# Substitutions in an antibody Fv against a DUF1883 domain-containing protein

The surface covered by this antibody consisted of β-strands and adjoining loops of a DUF1883 domain-containing protein. It offered exposed backbone, several aromatic side chains and a pair of acidic residues.

Target sequence: MKFVHQREHLNEDDLVVIECSRTCNIRLMNDANFRSFKNGGRHTYHGGAFDRFPAKITVPSSGFWNITIDTVGRKPDKDPGHKPTFSHSIKIVRRSPSQLR

Starting Fv: VH: EVQLVESGGDLVKPGGSLKLSCAASGFTFSIHAMSWVRQTPDKRLEWVATITDDGSSTYYPDTVKGRFTISRDNAKNTLYLQMSSLKSEDTAMYYCTRIQLLYEVPTMELKYWGQGTSVTVSS VL: NIMMTQSPSSLAVSAGEKVTMNCKSSQSLFNSKINRNLLAWYQQKPGQSPKLLIYWASFLQSGVPDRFTGSGSGTDFTLTISSVQTEDLAVYYCHQGLGYDSSTFGGGTKLEIK

A model of the two together, with the target as the first chain:
């Protein structure tokens, strides 16, 4: 399965802001659940399917998180002369700058 | 750290009005939906009002609809509850709460609570 | 309007014992858009504000000890404390939050130690 993956240390209440060029699945997973996800096993995650952007997910606890994006089960571009492109961005907004230090 | 500090609770007579405030800090206030929840003297918890992150939509149970108005000022990081036509049944501790942001599905996980402000409606 | 019924209304146990308390909703709390049961558990210790323990029926809030376990789906939910500690003295509330216009708390289960 093809997916975008970025592992980050995130703090509780940090915000993961994601742009995608089309409907996509976005997941936040700890390392154990990410291993299960990669291996086609059962896994727990925060997030889901997003069709409006920017997509915003608040980090539930401090630690390392695996952010994944994929388009599995989503309709491709209907234009036969246009190659489907998938573009994305992942931005981490740390909770209030005046409160972080 | 996340903080929610309520103020403005008081003793008021039936039919009176009162405006509660909640000062928020330690998080990006403008991206979170907010709610007021009250606890009556018998310890029952009751939802009172919800407002979206940008203030574009507000929601109330029938028990307070038309009498209470939730509002927010995102520039001041402050949530408000304007109460009017107060009744003895409105006597409670009023809590400011922050709804957990997950996706644009509007769900009501109340992650942070303030310490509350006490409202007593009595002759 | 969704009714939330908790049982028992109170119980007392010795420290170290397992505790189970139940919550029943008058309609399903499953949200198919996010594939989650929108049931939360809150703990209120004497003189304190309520504190989120568990969201989505079984997800432990940050900082909550792993002796707390949430389970159930649809209309029937359970909070379990595997080995009760003296600091667990509190009232426990279940809560449905299906949307910004739908929020109901159960009547609470008071847990006493010894």
């Amino acid at each position: 399965m093809k997916f975008v993956h970025q592992r980050e240390h995130l703090n509780e209440d940090d915000l993961v802001v994601i742009e995608c060029s089309r409907t996509c699945n976005i997941r936040l997973m700890n390392d154990a659940n990410f291993r299960s996800f990669k291996n086609g096993g059962r896994h727990t995650y925060h997030g889901g399917a997003f069709d409006r952007f920017p997509a915003k997910i608040t980090v539930p606890s401090s630690g390392f998180w695996n952010i994944t994006i994929d388009t599995v089960g989503r309709k491709p571009d209907k234009d036969p002369g246009h190659k489907p492109t998938f573009s994305h961005s992942i931005k981490i907004v740390r909770r209030s700058p005046s409160q972080l230090r | 750290e996340v903080q929610l500090v309520e103020s403005g609770g008081d003793l008021v007579k039936p039919g009176g009005s009162l405006k509660l405030s909640c000062a928020a800090s330690g998080f990006t206030f403008s991206i979170h939906a907010m709610s007021w929840v009250r606890q009556t003297p018998d310890k029952r918890l009751e939802w009172v009002a919800t407002i979206t992150d940008d203030g574009s939509s507000t929601y109330y149970p029938d028990t307070v609809k038309g009498r209470f108005t939730i509002s927010r000022d995102n520039a001041k990081n402050t949530l408000y509850l304007q109460m009017s036509s107060l009744k003895s049944e409105d006597t409670a501790m009023y809590y400011c709460t922050r709804i957990q942001l997950l996706y644009e599905v509007p769900t009501m996980e109340l992650k942070y609570w303030g310490q509350g402000t006490s409202v007593t409606v009595s002759s | 309007n969704i009714m939330m019924t908790q049982s028992p209304s109170s119980l007392a146990v010795s420290a170290g014992e397992k505790v189970t308390m139940n919550c029943k909703s008058s309609q399903s709390l499953f949200n198919s858009k996010i594939n989650r049961n929108l049931l939360a558990w809150y703990q209120q210790k004497p003189g304190q504000s309520p504190k989120l323990l568990i969201y989505w029926a079984s997800f432990l809030q940050s900082g909550v000890p792993d002796r707390f376990t949430g389970s159930g789906s649809g209309t029937d939910f359970t909070l379990t404390i595997s080995s009760v500690q003296t600091e667990d003295l509190a009232v426990y509330y279940c809560h449905q939050g299906l949307g910004y216009d739908s929020s109901t708390f159960g009547g609470g289960t008071k847990l006493e130690i010894k």

All structures were computed, and changes in binding reflect how a predictive model judged each variant's interface, not measurements. Numbering is sequential along each chain.

Initially, heavy-chain CDR-H3 reached target Phe50, Lys56 and Thr58 as well as the acidic pair, Glu12 and Asp13, while light-chain aromatics surrounded target His46. Each trial altered the best design so far, called the template.

## Trial 1: heavy-chain Leu102→Ile + Glu104→Pro + light-chain Ile34→Leu

Heavy-chain Leu102 only grazed target His46 and Ile57, heavy-chain Glu104 grazed target Arg52, and light-chain Ile34 had no stable contact. Modeling suggested that, upon these substitutions, the binder gained considerable affinity, and the variant became the template.

Heavy-chain Ile102 packed against target Gly47, Phe50 and Ile57. Heavy-chain Pro104 lay against target Phe50 and Arg52, with a backbone hydrogen bond to the latter, while light-chain Leu34 made only glancing contacts. Heavy-chain Tyr103 left target Ala49 and Phe50 to pair backbones with Lys56, and light-chain Lys33 paired with target Ala49. Branched isoleucine and rigid proline may have shaped the loop to fit, although no substitution was tested alone.

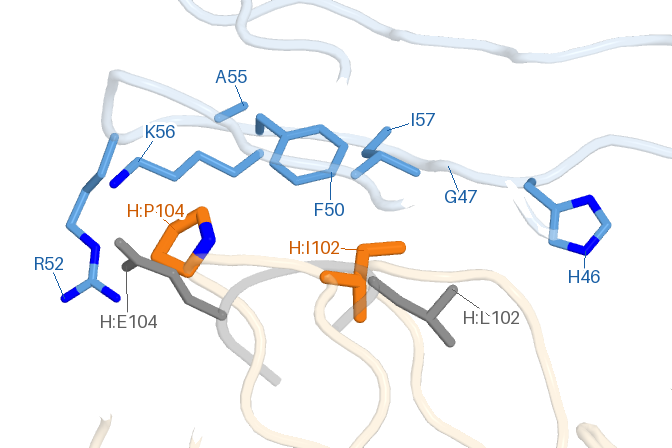
Heavy-chain Leu102→Ile + Glu104→Pro near target Gly47, Phe50 and Arg52, with old side chains gray, new ones orange and target residues blue. In every panel, a dashed line is a polar contact in that particular model; a bond that most other predictions lack is treated as absent in the text.

## Trial 2: heavy-chain Leu101→Arg + light-chain Ile34's successor, Leu34→Asn

Heavy-chain Leu101 rested on target Lys56 and Thr58 and paired backbones with Thr58; light-chain Leu34 brushed target Tyr45, Gly47 and Gly48. After the substitutions, the binder showed a large predicted loss in affinity.

The complex could not be modeled reliably. Arginine beside target Lys56 might have introduced charge repulsion.

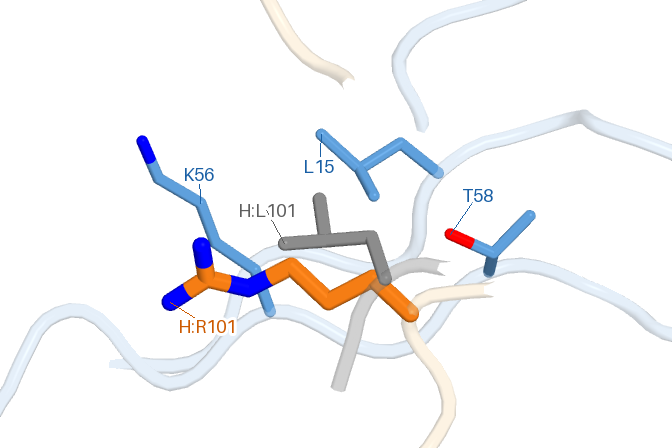
Heavy-chain Leu101→Arg with target Leu15, Lys56 and Thr58.

## Trial 3: heavy-chain Leu110→Phe + light-chain Ser62→Asn

Heavy-chain Leu110 had no lasting contact, and light-chain Ser62 skimmed target Glu12, Pro60 and Ser61. The sequence containing both substitutions was predicted to bind more tightly and became the template.

Light-chain Asn62 hydrogen-bonded to target Glu12 and packed against it and Ser61, whereas heavy-chain Phe110 still made no stable contact. The larger amide was the likelier contributor, but an indirect effect of phenylalanine remained possible.

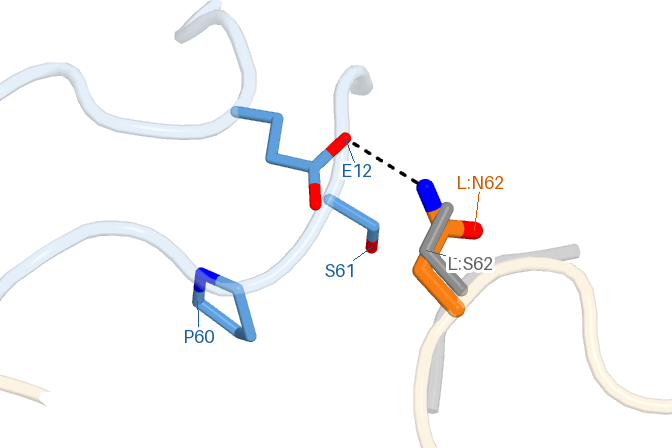
Light-chain Ser62→Asn with target Glu12, Pro60 and Ser61.

## Trial 4: heavy-chain Tyr112→Arg + light-chain Leu34→Pro

Heavy-chain Tyr112 lay against target Asp13 and hydrogen-bonded to it; light-chain Leu34 remained peripheral. Computed affinity following the substitutions, with the template as reference, decreased sharply.

Heavy-chain Arg112 formed salt bridges with target Glu12 and Asp13 but approached the like charge of Arg95. Light-chain Pro34 kept the same faint contacts. Heavy-chain Ile102 lost packing on target Gly47 and Phe50, and heavy-chain Tyr103 lost its backbone pairing, which probably outweighed the new bridges.

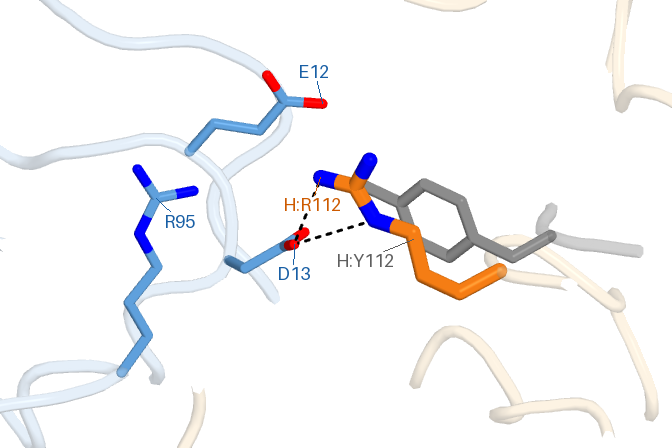
Heavy-chain Tyr112→Arg with target Glu12, Asp13 and Arg95.

## Trial 5: heavy-chain Tyr103→Arg + Tyr112→Val

Heavy-chain Tyr103 paired backbones with target Lys56, and heavy-chain Tyr112 engaged target Asp13. Calculations indicated that these substitutions strongly disfavored complex formation.

Arginine kept the backbone bond, but valine made no stable contact, and heavy-chain Leu101 slipped off target Lys56. Either substitution could have been responsible.

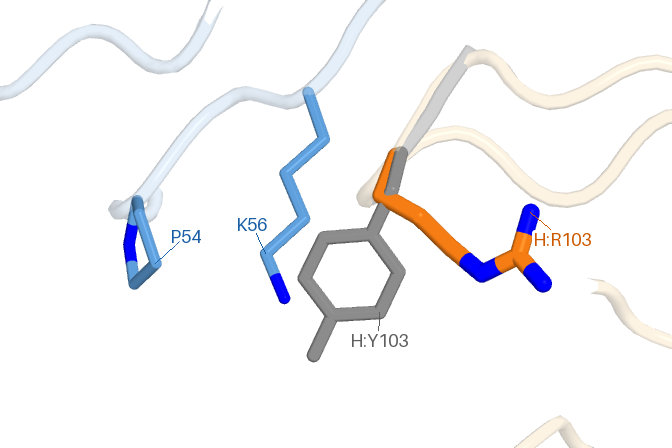
Heavy-chain Tyr103→Arg with target Pro54 and Lys56.

## Trial 6: heavy-chain Asp53→Glu + Leu101→Ile + light-chain Lys33→Gly

Heavy-chain Asp53 grazed target Lys56, heavy-chain Leu101 held target Lys56 and Thr58, and light-chain Lys33 bonded to target Ala49 and Asp51. In this variant, the modeled interaction was greatly weakened.

Neither the glutamate nor the glycine held a contact. Heavy-chain Ile101 still touched target Thr58 but lost its hydrogen bonds. Losing backbone pairing in two loops, along with a salt bridge, plausibly explained the decline.

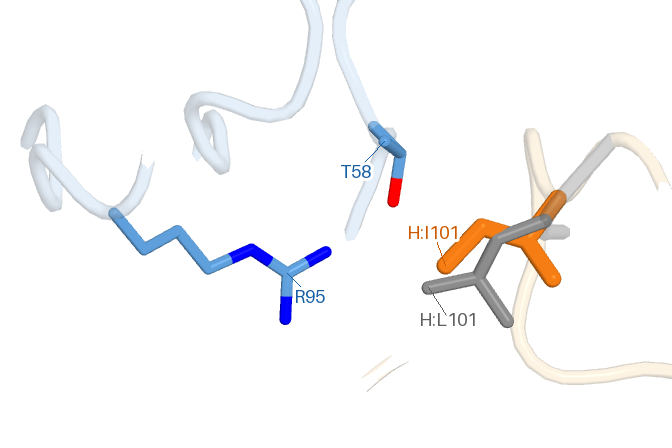
Heavy-chain Leu101→Ile with target Thr58 and Arg95, the old binder superimposed on the new pose.

## Trial 7: heavy-chain Tyr103→Arg + Pro104→Phe

Heavy-chain Tyr103 paired with target Lys56, while heavy-chain Pro104 nestled among target Phe50, Arg52 and Ala55. Modeling suggested that, upon substitution, the binder lost much of its affinity.

No dependable arrangement emerged from which to read contacts. Exchanging compact proline for a bulky aromatic may have disturbed the loop.

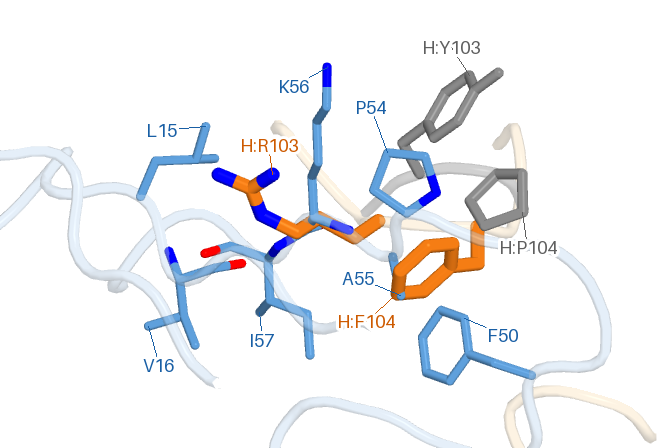
Heavy-chain Tyr103→Arg + Pro104→Phe, overlaid on the template's pose, with target Phe50, Ala55 and Lys56.

## Trial 8: heavy-chain Tyr103→Thr + light-chain Asn35→Phe + Phe59→Asn

Heavy-chain Tyr103 bonded to target Lys56, light-chain Asn35 brushed target Tyr45, and light-chain Phe59 covered target Thr44 and His46. After these substitutions, the binder showed a steep loss in predicted affinity.

Threonine preserved the backbone bond, and light-chain Phe35 packed against target Gly48 and Ala49. Light-chain Asn59, however, scarcely reached target His46, so lost aromatic cover may have contributed.

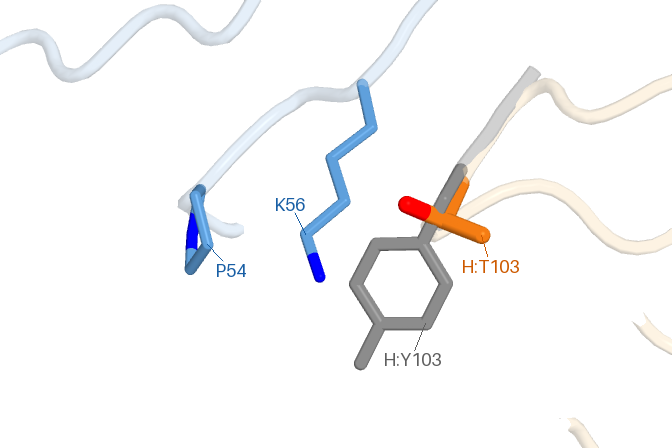
Heavy-chain Tyr103→Thr with target Pro54 and Lys56.

## Trial 9: heavy-chain Gly26→Gln + light-chain Arg36→Gln

Heavy-chain Gly26 had no stable contact, and light-chain Arg36 hydrogen-bonded to the backbone of target Tyr45. The sequence containing both glutamines was predicted to bind more tightly and became the template.

Light-chain Gln36 kept that bond without a charge, and heavy-chain Gln26 lightly touched target Arg95, Gln99 and Leu100. Heavy-chain Val105 gained packing on target Phe50, while heavy-chain Tyr112 lost its hold on target Asp13. These mixed changes did not clearly explain the gain.

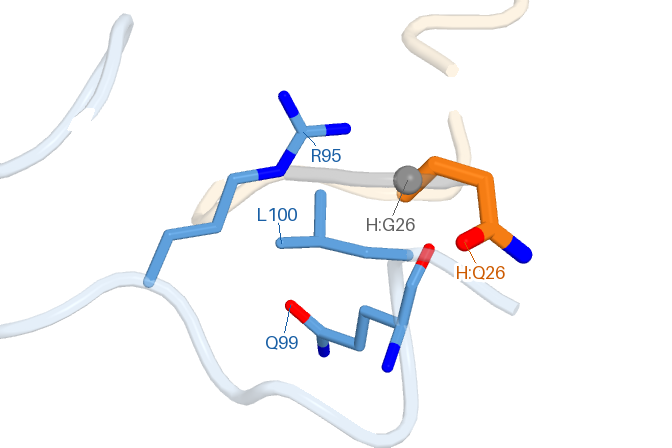
Heavy-chain Gly26→Gln with target Arg95, Gln99 and Leu100.

## Trial 10: heavy-chain Ile31→Leu + Tyr103→Val

Heavy-chain Ile31 rested on target Leu15, and heavy-chain Tyr103 paired with target Lys56. Computed affinity following these substitutions fell far below that of the template.

Leucine reached target Val93 as well as Leu15, and valine kept the backbone bond. However, heavy-chain Ile102 and Val105 lost packing on target Gly47 and Phe50, respectively, suggesting a poorer seating of CDR-H3.

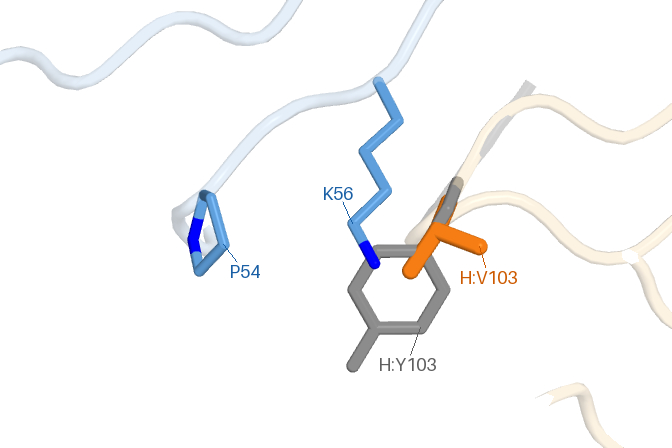
Heavy-chain Tyr103→Val with target Pro54 and Lys56.

## Trial 11: light-chain Lys33→Asn + Leu34→Gln

Light-chain Lys33 paired backbones with target Ala49 and formed a salt bridge with Asp51; light-chain Leu34 skimmed target Phe50 and nearby residues. Calculations indicated that the substitutions markedly disfavored complex formation.

Asparagine retained the backbone bond but, being neutral, lost the bridge, and glutamine no longer reached target Phe50. Heavy-chain Leu101 also lost its packing. The missing charge pair was one likely cause.

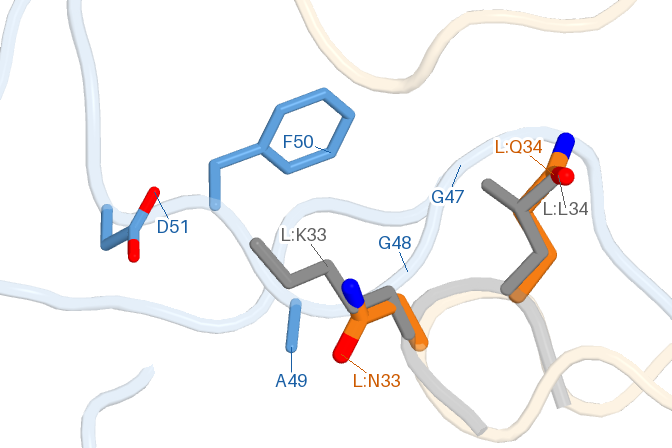
Light-chain Lys33→Asn + Leu34→Gln with target Ala49, Phe50 and Asp51.

## Trial 12: heavy-chain Phe27→Asn + Ile102→Glu + light-chain Leu34→His

Heavy-chain Phe27 grazed target Gln99, heavy-chain Ile102 packed against target Gly47 and Phe50, and light-chain Leu34 brushed the same patch. In this variant, the predicted interaction was severely weakened.

Asparagine met target Ser96, and both glutamate and histidine hydrogen-bonded to the backbone of target Gly47. These polar contacts probably could not repay the cost of putting a charge where isoleucine had packed.

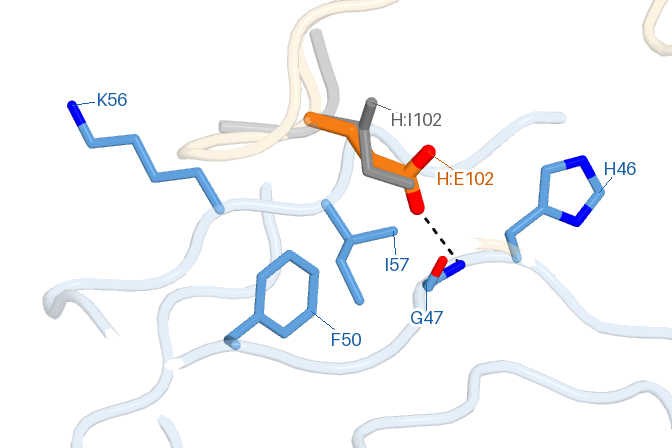
Heavy-chain Ile102→Glu with target Gly47, Phe50 and Ile57.

## Trial 13: heavy-chain Arg98→Leu + light-chain Asn35→Arg + Asn62→Ser

Heavy-chain Arg98 formed a salt bridge with target Asp13, light-chain Asn35 grazed target Tyr45, and light-chain Asn62 engaged target Glu12 and Ser61. Modeling suggested that the binder lost affinity, though less than in the preceding trial.

Leucine made no stable contact, the new arginine remained peripheral, and serine kept the hydrogen bond without the packing. Heavy-chain Tyr112 regained its hold on target Asp13, perhaps cushioning the loss.

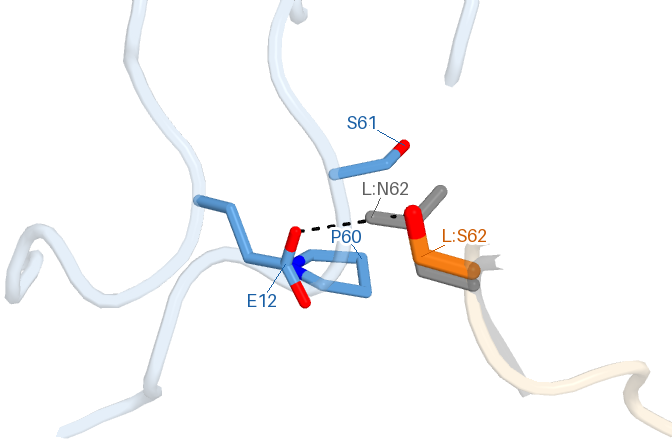
Light-chain Asn62→Ser with target Glu12, Pro60 and Ser61.

## Trial 14: heavy-chain Pro104→Asn + light-chain Asn62→Ser

Heavy-chain Pro104 lay against target Phe50 and Arg52, and light-chain Asn62 against target Glu12 and Ser61. After both substitutions, the binder showed a large computed loss in affinity.

Serine again bonded to target Glu12, but heavy-chain Asn104 made only faint contacts, and heavy-chain Ile102 and Val105 both lost packing on target Phe50. Because the serine had also appeared in the milder Trial 13, removing proline was the likelier main cause.

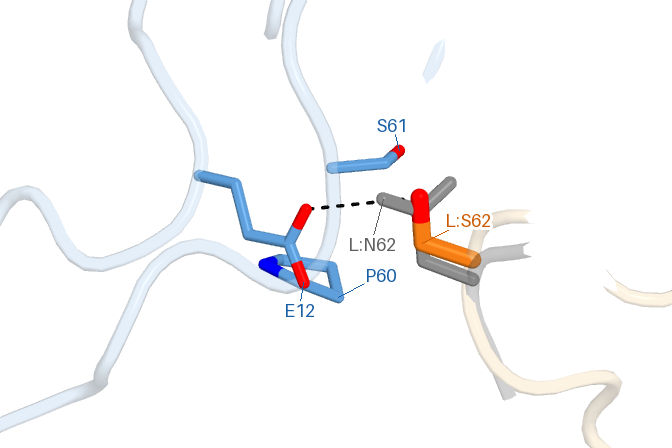
Light-chain Asn62→Ser beside target Glu12, Pro60 and Ser61.

## Trial 15: heavy-chain Tyr112→Asp + light-chain Trp56→Phe

Heavy-chain Tyr112 only skimmed target Glu12 and Asp13, while light-chain Trp56 packed against target His46. The sequence containing these substitutions was predicted to bind far more loosely.

Aspartate held no contact, and the smaller ring hardly reached target His46. Repulsion from the acidic pair and reduced aromatic packing were both plausible causes.

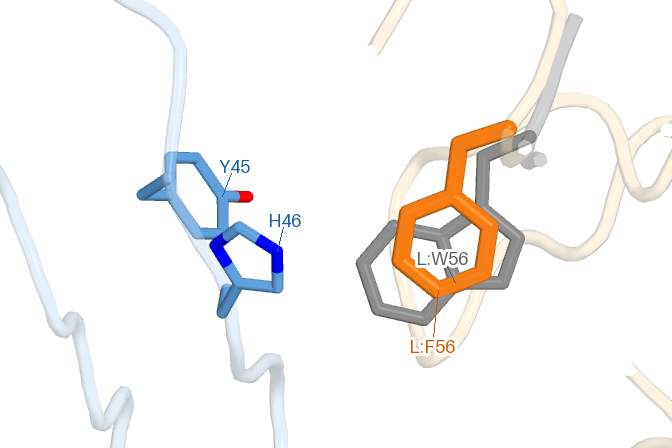
Light-chain Trp56→Phe with target Tyr45 and His46.

## Trial 16: heavy-chain Ile31→Gln + Tyr103→Asp + Pro104→Leu

Heavy-chain Ile31 touched target Leu15, heavy-chain Tyr103 paired with target Lys56, and heavy-chain Pro104 met target Phe50 and Arg52. Predicted affinity following the substitutions decreased greatly relative to the template.

The binder's placement was too uncertain for contacts to explain the result, which resembled the other trials that removed this proline.

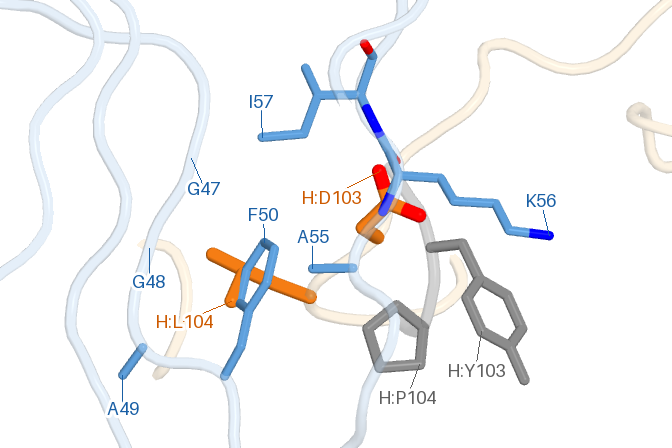
Heavy-chain Tyr103→Asp + Pro104→Leu, overlaid on the template's pose, with target Phe50, Ala55 and Lys56.

## The final design and what the target favored

The Trial 9 variant was the best overall, with a confidently modeled interface and far better predicted binding than the start. It carried heavy-chain Gly26→Gln + Leu102→Ile + Glu104→Pro + Leu110→Phe and light-chain Ile34→Leu + Arg36→Gln + Ser62→Asn.

Final Fv: VH: EVQLVESGGDLVKPGGSLKLSCAASQFTFSIHAMSWVRQTPDKRLEWVATITDDGSSTYYPDTVKGRFTISRDNAKNTLYLQMSSLKSEDTAMYYCTRIQLIYPVPTMEFKYWGQGTSVTVSS VL: NIMMTQSPSSLAVSAGEKVTMNCKSSQSLFNSKLNQNLLAWYQQKPGQSPKLLIYWASFLQNGVPDRFTGSGSGTDFTLTISSVQTEDLAVYYCHQGLGYDSSTFGGGTKLEIK

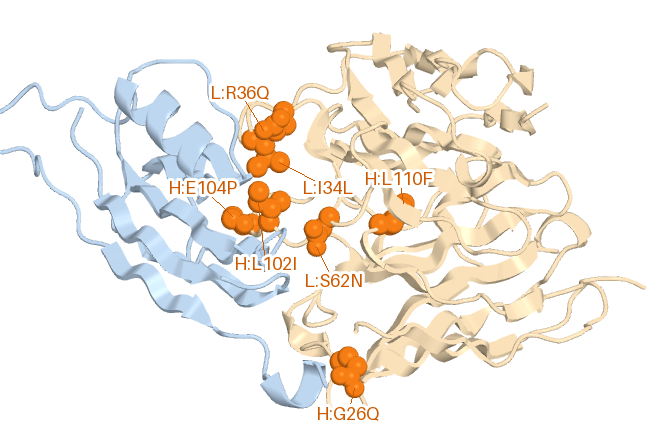
The final complex, with the target pale blue, the binder pale orange and side chains that differ from the start as orange spheres.

Because substitutions came in groups, preferences at single positions remained inferences. In the heavy chain, the predictions favored Leu101 and Tyr103 pairing backbones with target Thr58 and Lys56, and nonpolar side chains at 102, 104 and 105 (isoleucine, proline and valine) around target Phe50. Heavy-chain Ile31 covered target Leu15, and positively charged heavy-chain Arg98 and Lys111 complemented target Asp13.

In the light chain, they favored aromatic Tyr55, Trp56 and Phe59 around target His46, lysine at 33 opposite target Asp51, and amides at 36 and 62 for the target's Tyr45 backbone and Glu12.

The predictions argued against charge at heavy-chain 101 or 102, smaller side chains around target His46, and replacing heavy-chain Pro104. Every variant lacking heavy-chain Tyr103 or Tyr112 also fared much worse, despite those side chains' modest final contacts. New contacts elsewhere generally did not compensate for disturbing the packing and backbone pairing of CDR-H3.